# A nanobody against the ribosomal processing protease Prp

The target was the ribosomal processing cysteine protease Prp from an Oscillospiraceae bacterium.

Target sequence: MITAVFYKKGSDFSGFRVSGHAGYDDHGFDIVCASVSSAVELTADLITDSFKFKAETEVADNAVTLKIAEISEENQKTASKIIEGLKVHLDFLGKSFERTIKTKISEV

Starting nanobody, numbered sequentially rather than by an antibody scheme: DVQLVESGGGLVQPGGSLRLSCAASESIFSFSIMAWYRQGPGEQRELVAVIFFRGRTSYADSVKGRFTISRDNAKNMVYLLMSNLRPEDTAVYYCNRLFYDPWGQGTQVTVSS

In silico complex, binder last:
Amino acid sequence: MITAVFYKKGSDFSGFRVSGHAGYDDHGFDIVCASVSSAVELTADLITDSFKFKAETEVADNAVTLKIAEISEENQKTASKIIEGLKVHLDFLGKSFERTIKTKISEV
Amino acid sequence: DVQLVESGGGLVQPGGSLRLSCAASESIFSFSIMAWYRQGPGEQRELVAVIFFRGRTSYADSVKGRFTISRDNAKNMVYLLMSNLRPEDTAVYYCNRLFYDPWGQGTQVTVSS
């Protein structure tokens, strides 16, 4: 199972952490793995390359984490909406491919 | 049917260097975040480095500054250049697509004097 934890500070998403494995099945789980990887990469690219927001991508505890660094309140709200988009997308994938993706919110 | 082949491991002295290679099938490699993991004796497999399809990299703290992950998208290859090796780097090293369950056989790296 892939686990995605979305860090939230007040009403704003401040980062996310993805870990785990989709499971092996020639009929569907490779598609889930590819879909999650692509969505995570797009989200990171929007934040750091397109908007050029300060953020760090980290490897720890067998997970890949993206955390927004210190940026303006206006930019934090924009970054929050980008990260929310990833959460909504992964929630939808998890409904389409049951028992493959779990999302959580972690208040920080 | 495993479509990942790791190579380049061996026995090396502390402070030495090795370059690991990973050949992956196009179905595993394409449009993916690729990673190197390692598993030491009696340990769980741990993620040590990732490389995004567009080349963004990130590393576990234990290997930062010593290991460099790279990829060749035209050849479906991932590499791990390991420098200043330490005994605690002794492990079987695996490459894989992030989140993917099937594993190759890995390549053994042994760092000892």

All structures and outcomes here were computed predictions, not measurements.

## CDR3 beside target His21

The first variant carried Asp101Gly in the binder's CDR3, and its predicted effect on binding was unfavorable. The aspartate had rested against target His21, Gly23 and Tyr24, hydrogen bonding to the backbone of the latter two, whereas glycine only grazed His21. Backbone hydrogen bonds from binder Arg45 and Leu47, in the framework, to target Asn62 also disappeared. In this setting, the few contacts gained elsewhere apparently did not cover the losses, and the starting nanobody remained the working design.

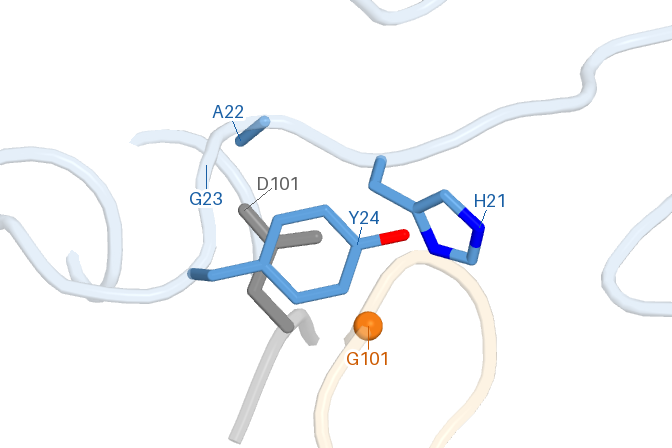
Asp101Gly, with the old side chain in gray, the new residue in orange and target His21, Ala22, Gly23 and Tyr24 in blue. In every panel, a dashed line is a polar contact in that particular model; the text counts only contacts that most of the models share.

Next door, Tyr100Trp appeared to impair modelled binding. Tryptophan kept the tyrosine's packing against target Asp30 and Cys33 and reached Phe29 as well, but its backbone no longer hydrogen bonded to His21. The framework bonds to target Asn62 went too, so the larger ring may have disturbed how the binder sat.

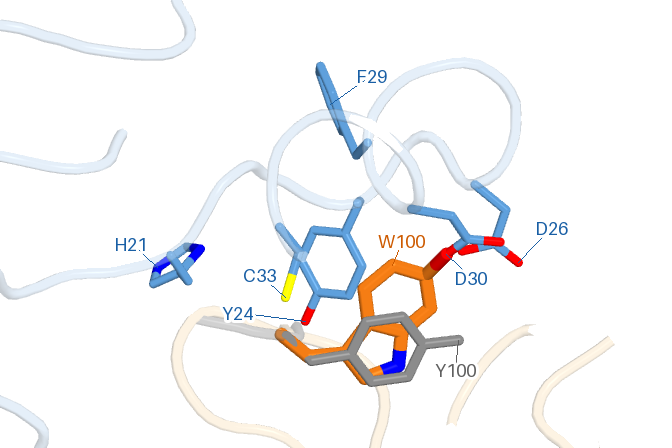
Tyr100Trp near target His21, Phe29, Asp30 and Cys33.

## CDR1 and CDR2 along the target helix

The binder bearing Arg54Ser in CDR2 was predicted to hold the target far less well than the working design. Arginine had formed salt bridges with target Asp45 and Asp49 and a backbone hydrogen bond to Glu41. The serine variant could not be placed reliably, leaving no new contacts to inspect, but a short, neutral side chain presumably could not engage that acidic patch.

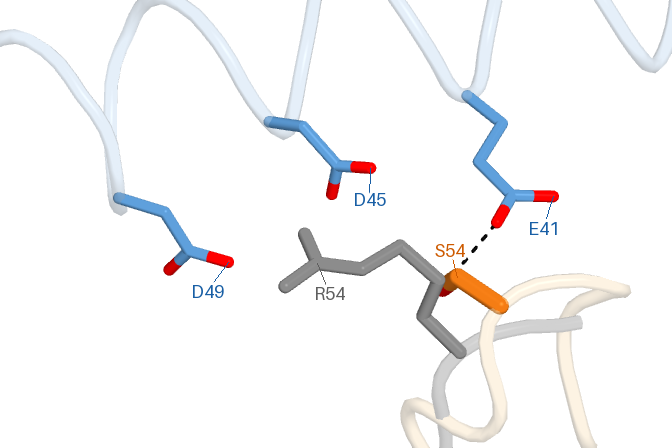
Arg54Ser with target Glu41, Asp45 and Asp49.

For Ile33Arg in CDR1, the computed effect on binding was strongly unfavorable. Isoleucine had nestled against target Ser37 and Val40, and with arginine no trustworthy binding geometry emerged. A long, charged side chain was probably hard to accommodate where a compact hydrophobic one had met the helix.

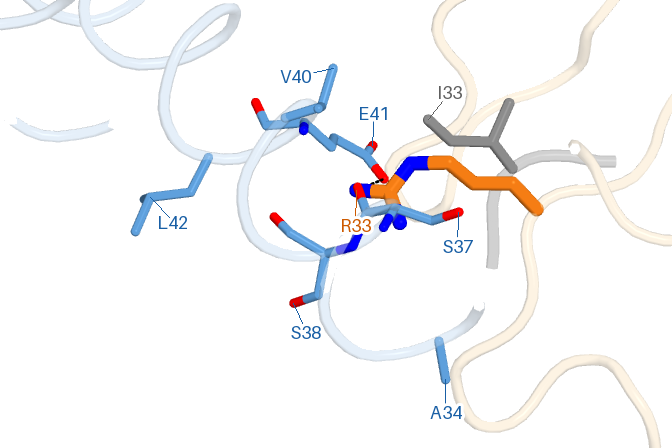
Ile33Arg beside target Ser37, Val40, Glu41 and their neighbors.

Phe52Tyr in CDR2 appeared to weaken predicted binding severely. Phenylalanine had touched both target Glu41 and Thr57; tyrosine kept only Glu41, and the framework bonds to target Asn62 were lost. The added hydroxyl found no hydrogen bond partner on the target, which may have made it costly to bury between helix and strand.

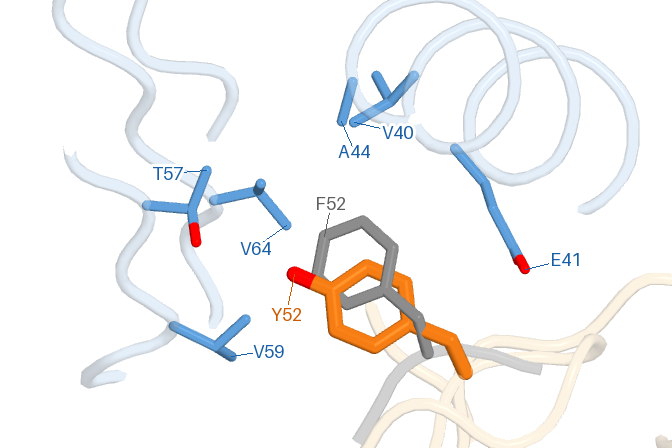
Phe52Tyr among target Glu41, Ala44, Thr57 and Val59.

With Arg54Tyr, the binder was expected to stick far worse than the working design. Tyrosine preserved the backbone hydrogen bond to target Glu41 and leaned on that residue, but both salt bridges vanished and the binder shifted position. Since a small and a large neutral residue had now both fared badly, the positive charge looked like the important property.

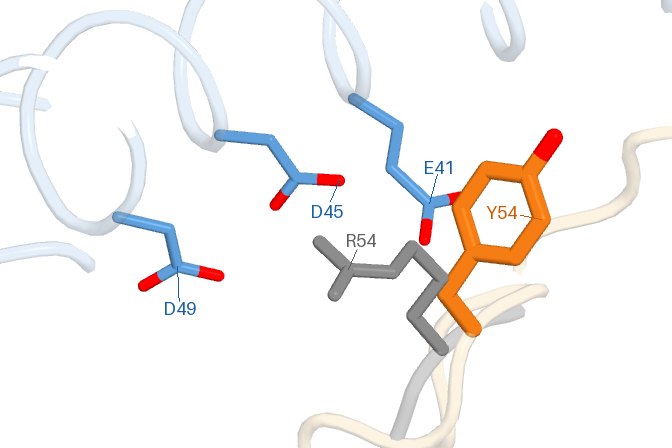
Arg54Tyr with target Glu41, Asp45 and Asp49.

Ser32Asn in CDR1 had a favorable predicted effect on binding. Serine had made no consistent contact, while the longer asparagine reached target Ala34 on the helix. That foothold seemingly outweighed two losses: binder Leu98 left target Val64, and binder Asp101 gave up its hydrogen bond to target Gly23. This variant became the working design.

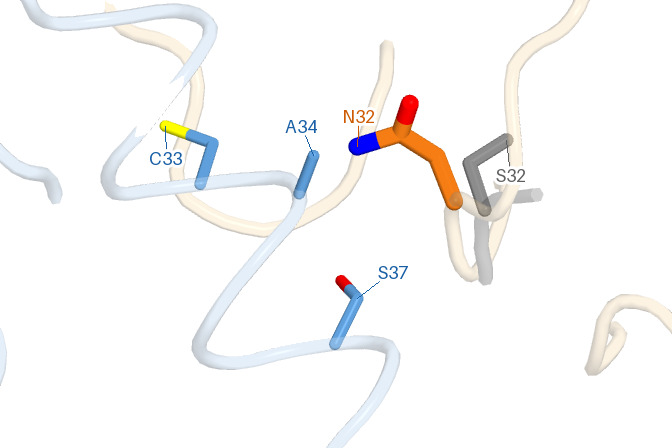
Ser32Asn beside target Cys33, Ala34 and Ser37.

## The CDR3 aromatics and their neighbor

Tyr100Trp, tried now alongside Asn32, appeared to leave computed binding about the same and was not kept. Here tyrosine already touched target Phe29, Asp30 and Cys33, and tryptophan reproduced all of that along with the backbone bond to His21. Unlike before, the framework bonds survived, suggesting that tolerance of the larger ring depended on the rest of the binder.

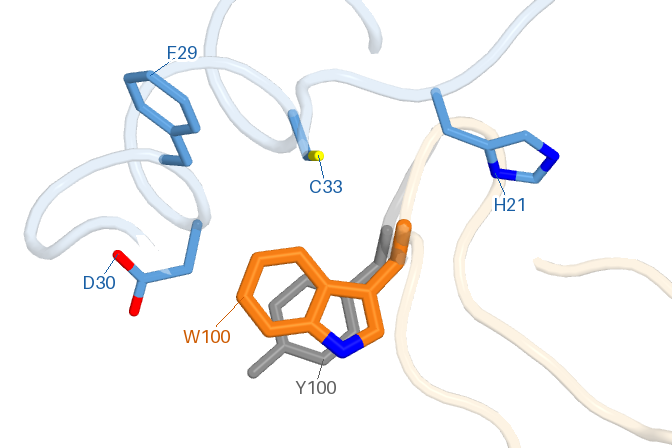
Tyr100Trp with target His21, Phe29, Asp30 and Cys33.

The binder bearing Phe99Trp was predicted to stick about as well as the working design. Phenylalanine had occupied a largely hydrophobic site formed by target Ile2, Val18, Ser19, Cys33 and Val36. Tryptophan gave up Cys33, added Gly20, Ser37 and Val64, and hydrogen bonded to the backbone of Asn62. However, binder Arg45 and Leu47 lost their own bonds to that asparagine. Gains and losses plausibly cancelled, and phenylalanine stayed.

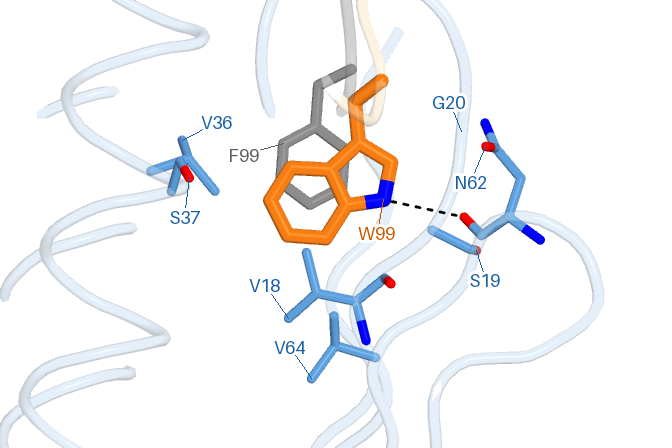
Phe99Trp among target Val18, Gly20, Val36, Asn62 and Val64.

The modelled effect of Tyr100His on binding was neutral, so it was not carried forward. Histidine kept the backbone bond to target His21 and the contact with Cys33, and exchanged packing against Phe29 and Asp30 for a hydrogen bond to Asp30. A polar interaction apparently could stand in for some ring surface here.

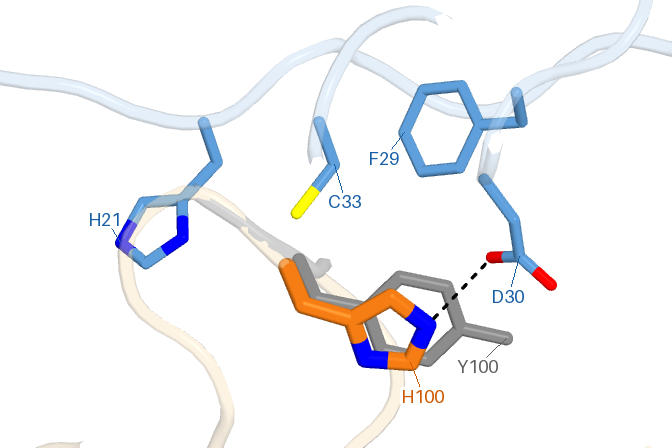
Tyr100His with target His21, Phe29, Asp30 and Cys33.

Phe99Asn appeared to impair predicted binding greatly. Asparagine retained the main-chain hydrogen bond with target Ala22 and added a bond to Gly20, but no longer reached Ile2, Val18, Cys33 or Val36. The likely lesson was that a small amide could not replace an aromatic ring among those nonpolar side chains, even with an extra hydrogen bond.

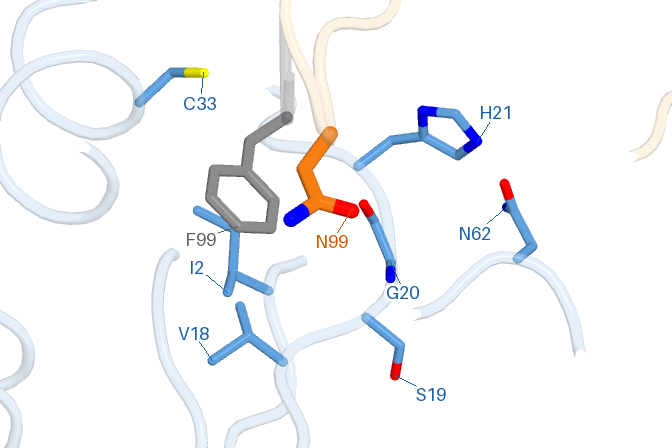
Phe99Asn among target Ile2, Val18, Ser19, Gly20 and Cys33.

With Asp101Tyr, the binder was computed to hold on about as well as the working design, which stayed unchanged. By now the aspartate only rested against target His21, so there was probably little to lose. Tyrosine added contact with target Tyr24, while binder Tyr100 lost its backbone bond to target His21.

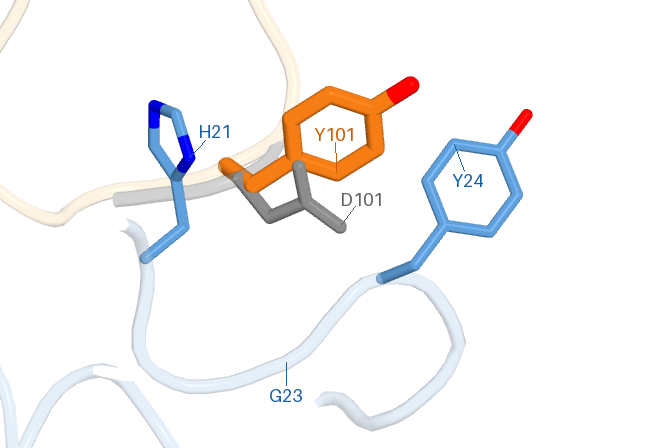
Asp101Tyr beside target His21, Gly23 and Tyr24.

## The CDR1 edge

Phe31Gly in CDR1 was favorable for predicted binding and joined Ser32Asn in the working design. Phenylalanine had merely brushed target Ala34, Ser37 and Ser38, and glycine was similarly peripheral. Elsewhere, binder Leu47 gained contact with target Ala63 and binder Phe99 with target Ser37, although binder Asn32 came away from target Ala34. These contacts did not clearly explain the gain; glycine's backbone freedom may have let the loop settle better.

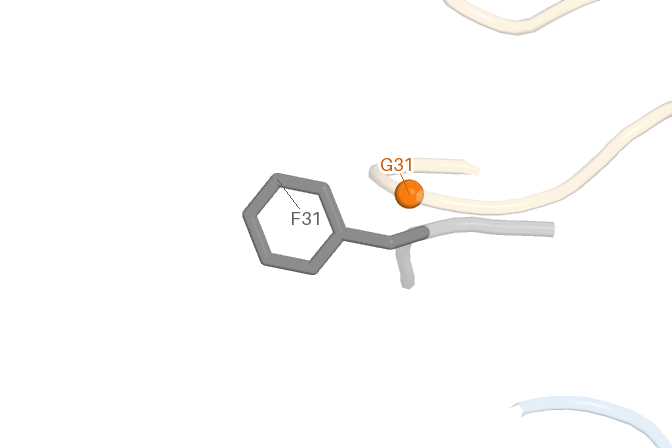
Phe31Gly, with no target residue near enough to be drawn.

## Facing the target strands

Retried in the Gly31 background, Phe99Trp appeared to impair modelled binding. Tryptophan again reached target Gly20 and Val64, but it lost Cys33 and Ser37 and this time made no hydrogen bond to Asn62. Binder Ile33 also lost its backbone bond to target Ser37 and its contact with Val40. Across both attempts, the bigger ring seemed to gain contacts only at the expense of others.

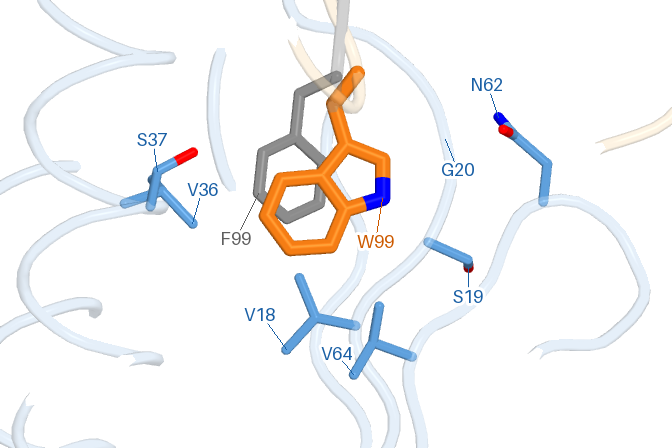
Phe99Trp with target Val18, Gly20, Ser37, Asn62 and Val64.

The binder bearing Val50Trp in CDR2 was predicted to stick far worse than the working design. Valine had sat against target Val59 and Val64, a match of small hydrophobic side chains. Tryptophan kept both and added Thr57, while binder Phe99 lost target Cys33. The contacts alone did not account for so large a drop, though crowding by the bulky indole was a reasonable guess.

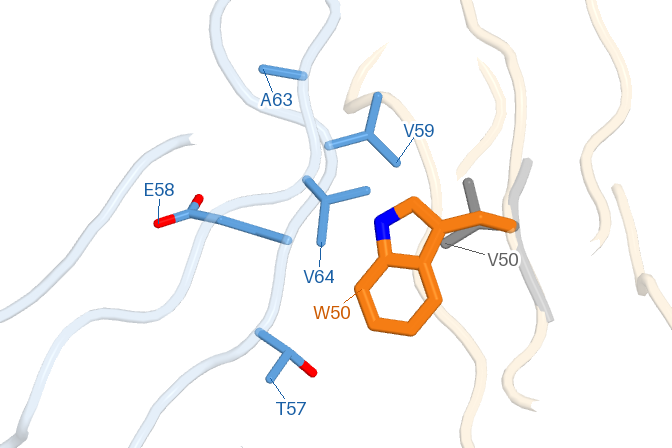
Val50Trp against target Thr57, Val59 and Val64.

## The CDR3 edge near target His21

Asp101Gly, now made alongside Gly31 and Asn32, had a favorable predicted effect on binding and was kept. The aspartate had only been touching target His21, and glycine made no lasting contact. Binder Asn32 regained target Ala34 and hydrogen bonded to its backbone and to Ser37. CDR3 also rearranged: binder Tyr100 lost its backbone bond to target His21 and took over from binder Phe99 as the main-chain partner of target Ala22.

The same substitution had been unfavorable in the starting nanobody. A plausible difference was that the aspartate then had hydrogen bonds to lose, and the binder had no Asn32 to compensate at the helix.

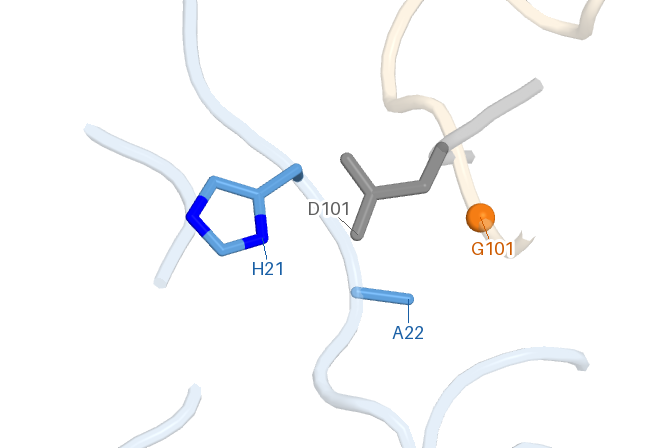
Asp101Gly beside target His21 and Ala22.

## The whole interface

The best design combined Phe31Gly, Ser32Asn and Asp101Gly. It was predicted to bind far better than the starting nanobody, with a confidently modelled interface.

Final sequence: DVQLVESGGGLVQPGGSLRLSCAASESIFSGNIMAWYRQGPGEQRELVAVIFFRGRTSYADSVKGRFTISRDNAKNMVYLLMSNLRPEDTAVYYCNRLFYGPWGQGTQVTVSS

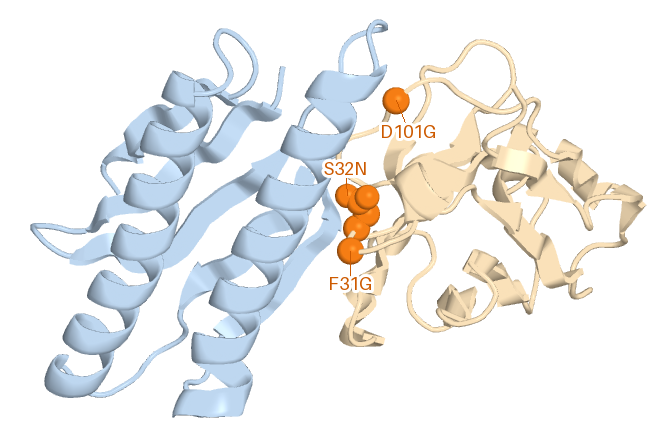
The final complex, with the target in pale blue, the binder in pale orange and the substituted positions as orange spheres.

The predictions favored a binder that met the target's acidic helix with positive charge: Arg54 paired with target Asp45 and Asp49, supported by binder Arg56, which was never varied. They also favored well-fitted hydrophobic side chains, with binder Ile33 and Phe52 against the helix, Val50 against the strand valines, and Phe99 in the site around target Ile2, Val18 and Val36. Binder position 100 accepted other aromatic rings once Asn32 was present.

The predicted gains came at the edges, from an asparagine at binder position 32 that could reach the helix and from glycines at 31 and 101, the latter favored only with the other two changes in place. The predictions argued against neutral residues at binder position 54, arginine at 33, an added hydroxyl at 52 and a small polar residue at 99. Tryptophan at 50, 99 or 100 never improved computed binding, even when it touched more of the target.